Reading a nanobody interface with RaiA

The starting design is a nanobody that lies across the strands of RaiA, the bacterial ribosome-associated translation inhibitor, reaching them with all three CDR loops.

RaiA sequence: MIEAITITGIKYDLDDTTKKYVTKKIGRLDRYLPKHARKSVTADVRLKEVNKDHGNKYEAEVVLTVPGGVVEASDSTVNMLAAVDIVEMKLMTQLRKYKQATMPHVGSRGVLSRFKRSYARES

Starting nanobody: QVQLVESGGGLVQAGGSLRLSCAASGSTFGFLLMGWYRQAPGKQRELVAAITSLGNIAYADSVKGRFTLSRDNAKNTVYLQMNSLKPEDTAVYYCNVRDGDEYWGQGTQVTVSS

Predicted complex (target, then binder):
Amino acid sequence: MIEAITITGIKYDLDDTTKKYVTKKIGRLDRYLPKHARKSVTADVRLKEVNKDHGNKYEAEVVLTVPGGVVEASDSTVNMLAAVDIVEMKLMTQLRKYKQATMPHVGSRGVLSRFKRSYARES
Amino acid sequence: QVQLVESGGGLVQAGGSLRLSCAASGSTFGFLLMGWYRQAPGKQRELVAAITSLGNIAYADSVKGRFTLSRDNAKNTVYLQMNSLKPEDTAVYYCNVRDGDEYWGQGTQVTVSS
């Protein structure tokens, strides 16, 4: 479990249910890290209400700080816990890419030996 | 609207130093993440360093110990002090900031001559 998690509310009153949900959902993401990164990972979580022209939305933004990099995702929906679920899924996908990019390759192993690291490609 | 103003790039001899700045404006609550990426010709854009509003920092292995990232939350400004520069540090350096949306600077050229 990620132990260093900080949760901040921006125009959003954090209750205990939301804090527990985020801590559990985001805190379990260390399972997708290589073992050497699991003890150094930190999570910065920002939960905010964003006012759009057609009603309130709830935004979750999460940054994971890992050895050699950052993994970030955000999303907004009409439900804060649903936004956290979407962000957790986005982070899981990026963590799998991070783990693969840090694995050593020795010899030829078919398709894996031909892939290149592709983290930080999005813009 | 978010605006990014990058400065501090240029030409420097190997072993020299440069300090990059990126001043960001237009975010009501500030940016959770600010940092620098770089792209050399023919290569993919790569992370150099990133810092959160709470001060958590990541450095690429290739720059660790030589580069120092800092931020001023009140000014929404991030600084990259680059020491012991090498020719392989030659690239366009891009400021990157995030407040739920992602924003990129126009880029500043850093050229390190041997």
């Amino acid at each position: 479990m990620i132990e260093a998690i900080t949760i901040t509310g921006i125009k959003y009153d954090l209750d205990d249910t939301t804090k527990k949900y985020v801590t559990k959902k985001i805190g379990r993401l260390d399972r997708y890290l290589p073992k050497h990164a699991r003890k150094s990972v930190t999570a910065d979580v920002r939960l905010k209400e964003v006012n759009k022209d057609h009603g309130n939305k709830y935004e979750a933004e999460v940054v994971l700080t890992v050895p050699g990099g950052v993994v970030e995702a955000s999303d907004s929906t009409v439900n804060m816990l649903a936004a956290v679920d979407i962000v957790e899924m986005k982070l899981m996908t990026q963590l799998r890419k991070y783990k693969q990019a840090t694995m050593p390759h020795v010899g030829s192993r078919g398709v894996l030996s031909r892939f290149k690291r592709s983290y930080a490609r999005e813009s | 609207q978010v605006q990014l103003v990058e400065s501090g790039g240029g030409l420097v001899q190997a072993g020299g130093s440069l300090r990059l700045s990126c001043a960001a404006s237009g975010s009501t609550f500030g940016f959770l993440l600010m940092g620098w990426y770089r792209q050399a010709p023919g290569k993919q854009r790569e992370l150099v360093a990133a810092i959160t509003s709470l001060g958590n920092i990541a450095y690429a292995d290739s720059v660790k110990g030589r580069f120092t990232l800092s931020r001023d939350n009140a000014k929404n400004t991030v600084y990259l002090q680059m020491n012991s520069l090498k020719p392989e540090d030659t690239a366009v350096y891009y400021c990157n900031v995030r407040d739920g949306d992602e924003y990129w600077g126009q880029g500043t050229q850093v050229t390190v001559s041997s």

Numbering runs sequentially along each chain, not by an antibody scheme. The binder's CDR1 stretches from target I10 and K11 to V63 and V70, CDR2 sits over target D44, and CDR3 meets target K48, E61, E72 and S74. Every structure and outcome here is computed, and none has been measured. The best design so far, called the parent sequence, is the basis and comparison for each variant.

What does L33V, in CDR1, do? Computed binding goes down sharply. Leucine touches target V63 and V70, while the shorter valine reaches only V63, so this hydrophobic patch seems to need the extra length.

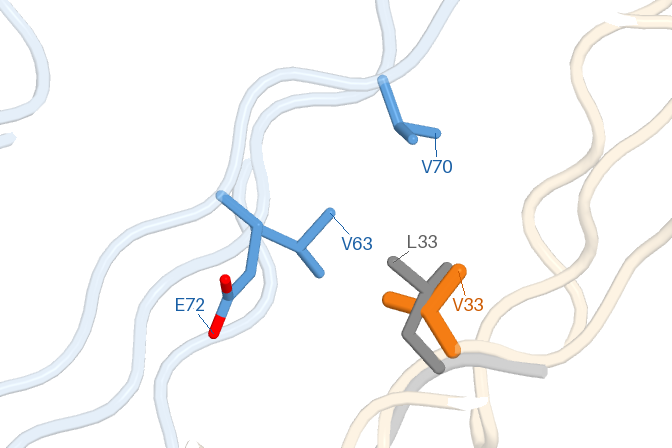
L33V beside target V63, V70 and E72, with the old side chain gray, the new one orange and target residues blue. Only one of the repeated predictions is pictured each time, with dashes for its possible hydrogen bonds; a bond that most other predictions lack is treated as absent in the text.

How does Y59G, in CDR2, fare? It ranks far worse. The tyrosine only grazes target G68, yet the glycine variant cannot be placed reliably. That contact explains little, and the ring may instead support the nanobody's own structure.

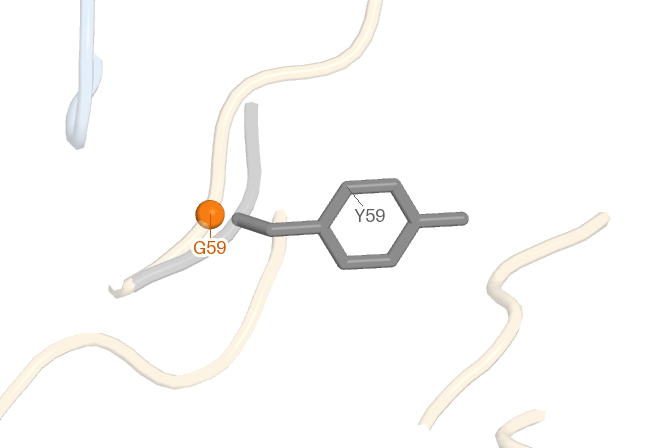
Y59G laid onto the parent's pose.

What about F31V in CDR1 with D99S in CDR3? The modelled interaction gets much weaker. In the parent, F31 brushes target R46 and D99 has a backbone hydrogen bond with target K48. The variant's placement is uncertain, and this pair alone cannot tell us which mutation is responsible.

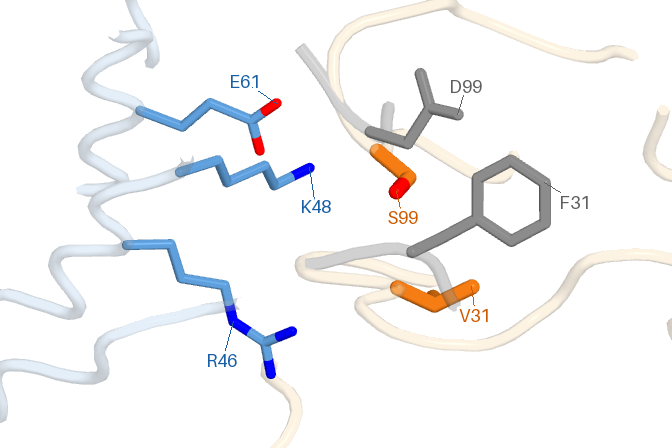
D99S and F31V near target R46, K48 and E61.

Suppose the mutation is Y59H? The variant ranks worse. Histidine skims target G68, as tyrosine does, and also G69. The loss is milder than with glycine, suggesting that a smaller ring supplies part of the tyrosine's support.

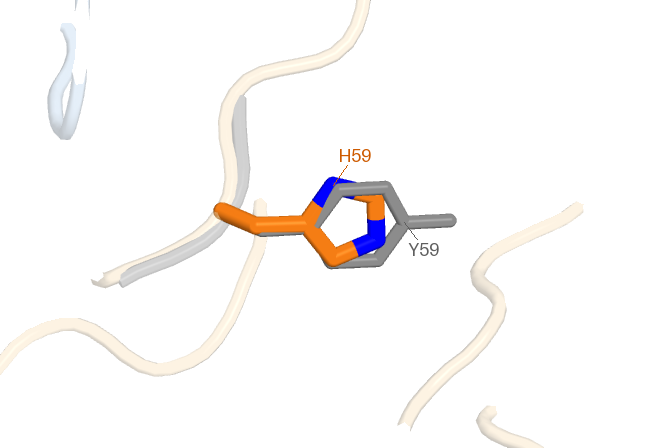
A close view of Y59H.

What follows from T52S, in CDR2? The modelled interface deteriorates. Serine keeps the hydrogen bond to target D44 but gives up threonine's close fit against D44 and V63. The missing methyl group is the likely reason.

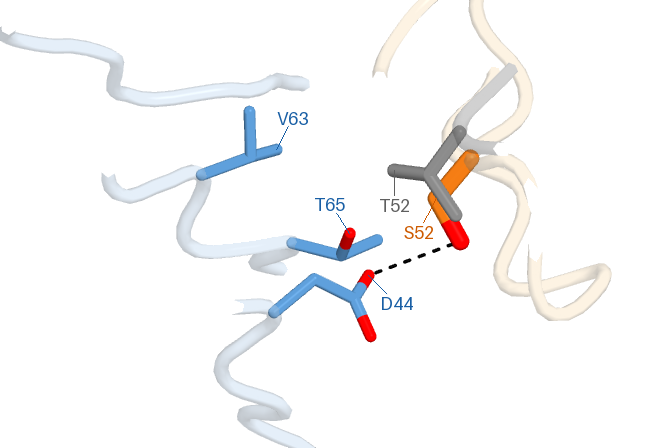
T52S with target D44, V63 and T65.

And F31S on its own? Computed binding drops steeply. No dependable pose emerges, which the phenylalanine's faint contact with target R46 hardly explains. Since the variant carrying valine here also suffers, the ring may help shape CDR1.

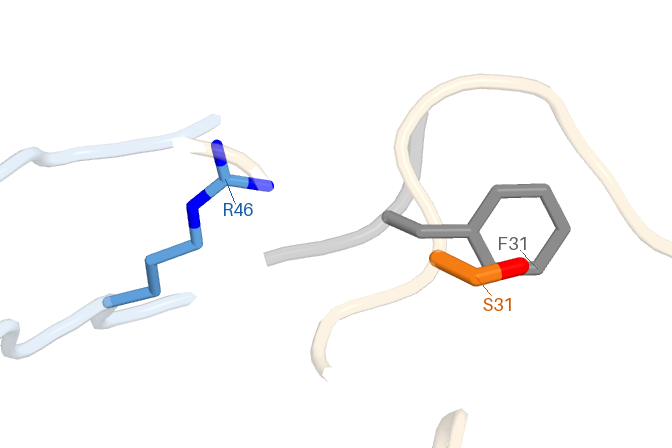
F31S next to target R46.

How does CDR3 respond to G100P? The modelled interaction becomes far weaker. Glycine's backbone hydrogen-bonds to target E61 and S74, whereas the proline variant has no trustworthy placement. Proline lacks an amide hydrogen and restricts backbone angles, and either feature could disrupt those bonds.

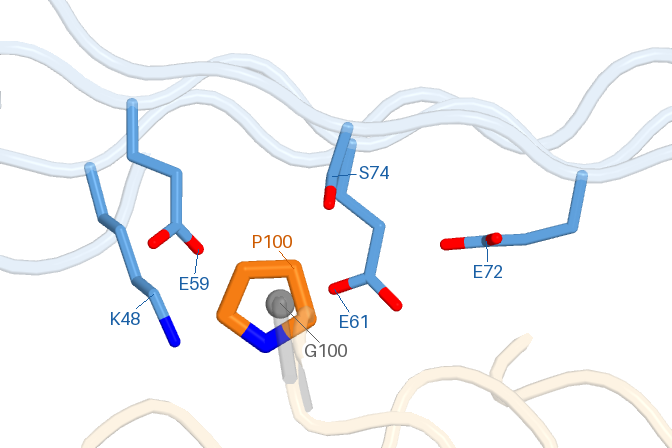
G100P laid onto the parent's pose, among target K48, E59, E61, E72 and S74.

With the starting design still the parent, what does L32I do in CDR1? Computed binding goes up, and this variant becomes the parent sequence. Isoleucine rests against target R46, E61 and V63, just as leucine does, so the differences lie nearby. Binder L54 now touches target D44, binder R98 meets target E61, and binder D99 trades its backbone bond with target K48 for a salt bridge to R46. Branching closer to the backbone may subtly reseat the loops.

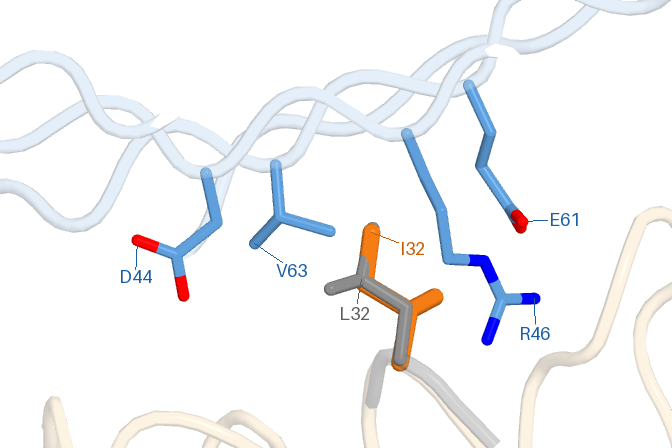
L32I amid target D44, R46, E61 and V63.

What does L33V do in this new background? It again ranks far worse. Where leucine spans target V63 and V70, valine now holds no consistent contact. The nanobody shifts, and its T52 and R98 lose touch with target V63 and E61, respectively. Leucine's reach appears to matter in both backgrounds.

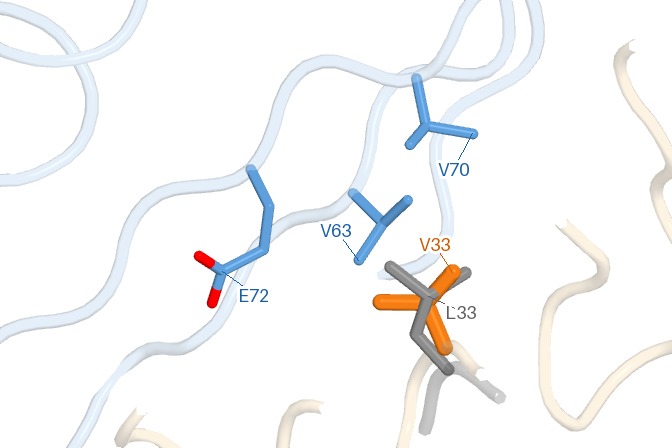
L33V with target V63, V70 and E72.

What if F29V in CDR1 accompanies T52S? The modelled interface deteriorates badly. Valine keeps phenylalanine's contact with target I10 and adds a backbone hydrogen bond to R46, but loses K11. Serine again retains only its bond to target D44. Binder R98 also leaves target E61, and binder D99 loses salt bridges to target R46 and K48. T52S is unfavorable alone in the earlier parent, so the share due to F29V is unclear.

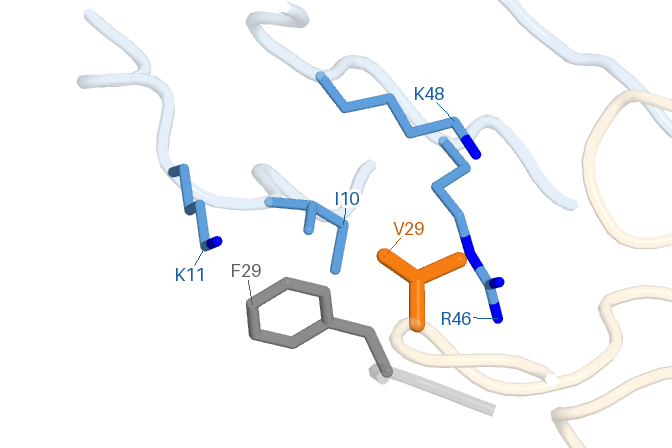
F29V near target I10, K11, R46 and K48.

How about F29Y together with E102K, in CDR3? The modelled interaction gets stronger, and both mutations join L32I in the parent sequence. Tyrosine preserves the ring's contacts with target I10 and K11. At binder position 102, a glutamate close to the likewise negative target E72 gives way to a lysine that lies against it and forms a salt bridge. Binder R98 leaves target E61, gaining contact with A73 and a hydrogen bond to S74. Turning repulsion into attraction is a plausible explanation, though neither mutation is tested alone.

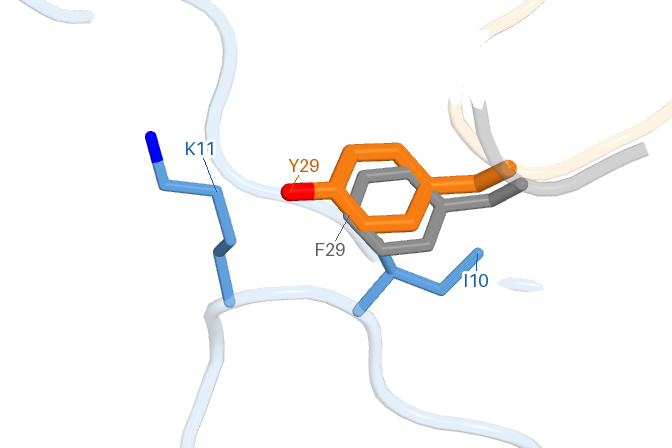
F29Y beside target I10 and K11.

What comes of R98F with K102D, both in CDR3? Computed binding goes down a long way. Both parent residues form salt bridges with target E72, and the arginine also engages A73 and S74. The variant has no reliable pose. Removing both positive charges and adding a negative one probably suits this acidic site poorly, but the mutations' effects cannot be separated.

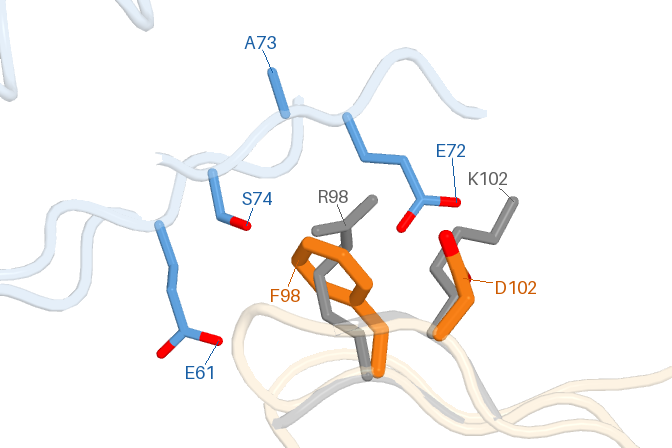
R98F and K102D laid onto the parent's pose, with target E61, E72, A73 and S74.

Where does A50Y, in CDR2, leave the design? It ranks much worse than the parent. Tyrosine touches target V70 as alanine does, while binder R98 loses target A73. So modest a change does not account for the drop, although the large ring may crowd a tight space.

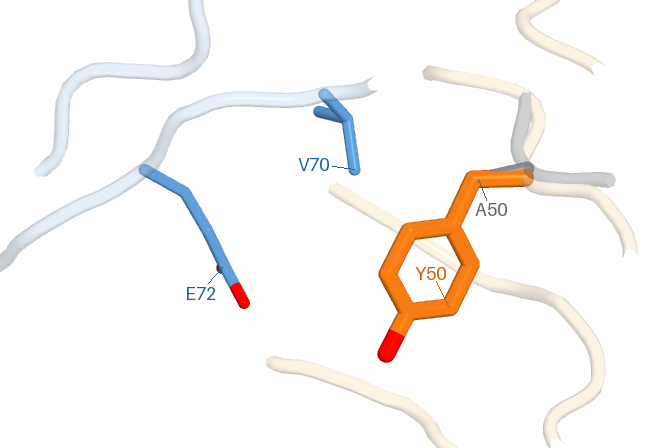
A50Y near target V70 and E72.

What happens with T52H? The modelled interaction weakens greatly. Threonine bonds to target D44 and nestles against V63, but with histidine the arrangement becomes uncertain. Taken with serine, this suggests a closely fitted site that a smaller residue underfills and a ring overfills.

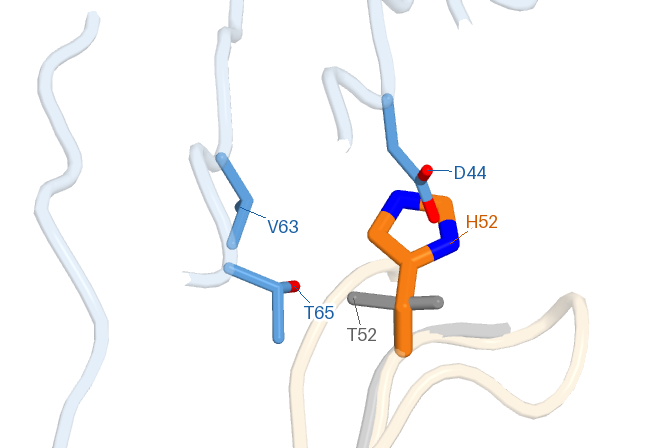
T52H laid onto the parent's pose, by target D44, V63 and T65.

How does I32D compare with the parent? The modelled interface deteriorates severely. Isoleucine lies against target R46, E61 and V63, while the aspartate variant cannot be positioned with confidence. Aspartate might pair with the target's arginine, but it would also face a glutamate and a hydrophobic valine, which probably outweighs any attraction.

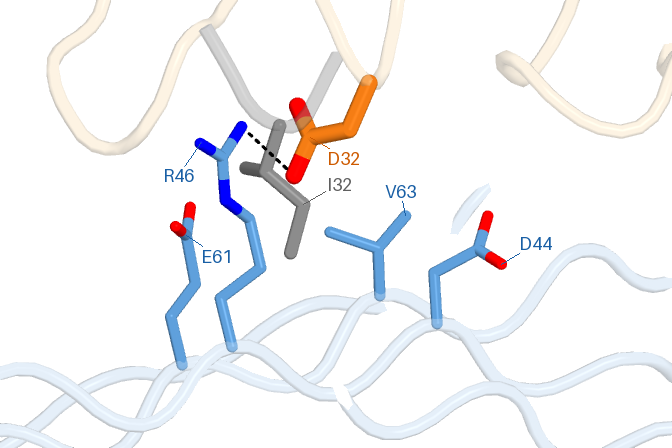
I32D among target D44, R46, E61 and V63.

And T52Y combined with G100H? Computed binding falls sharply. In the parent, T52 engages target D44 and V63 and G100 bonds to target E61 and S74, whereas the variant yields no convincing placement. Both mutations put rings where small residues sit, so crowding at either site could be responsible.

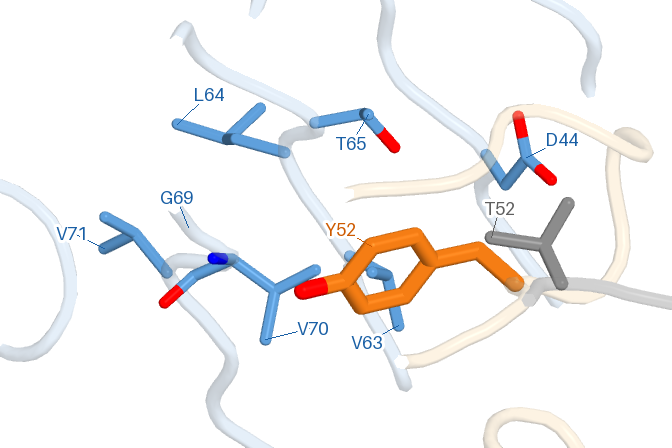
T52Y laid onto the parent's pose, with target residues including D44, V63, T65 and V70.

The best design overall carries L32I, F29Y and E102K. It ranks far better than the start, and its interface is predicted with confidence.

Final nanobody: QVQLVESGGGLVQAGGSLRLSCAASGSTYGFILMGWYRQAPGKQRELVAAITSLGNIAYADSVKGRFTLSRDNAKNTVYLQMNSLKPEDTAVYYCNVRDGDKYWGQGTQVTVSS

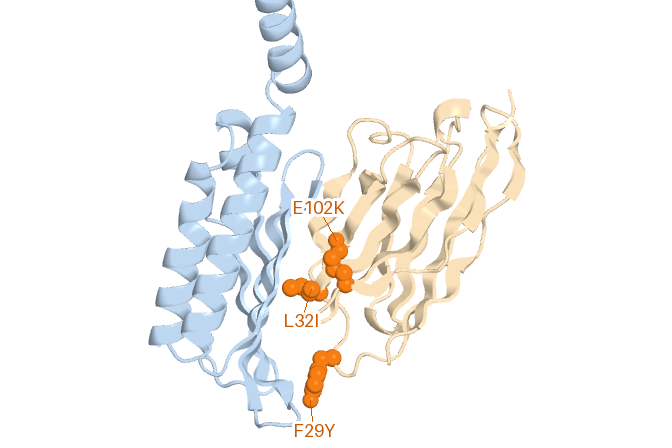
The final complex, with RaiA pale blue, the nanobody pale orange and the side chains changed from the start as orange spheres.

What, then, does RaiA want from a binder? The predictions favor a fitted hydrophobic center over target V63 and V70, with isoleucine at binder position 32, leucine at 33 and a small alanine at 50. They favor threonine at 52, offering a hydroxyl to target D44 and a methyl to fill the space nearby, and an aromatic ring at 29 against target I10 and K11. In CDR3, the preferred design sets positive side chains at 98 and 102 against target E72, aspartate at 99 by target R46 and K48, and glycine at 100 for backbone hydrogen bonding.

The predictions argue against shortening binder residues 33 or 52, adding bulk at 50 or 52, putting an acid at 32 or proline at 100, and making the loop beside target E72 more negative. They also favor keeping binder F31 and Y59, even though both scarcely touch the target.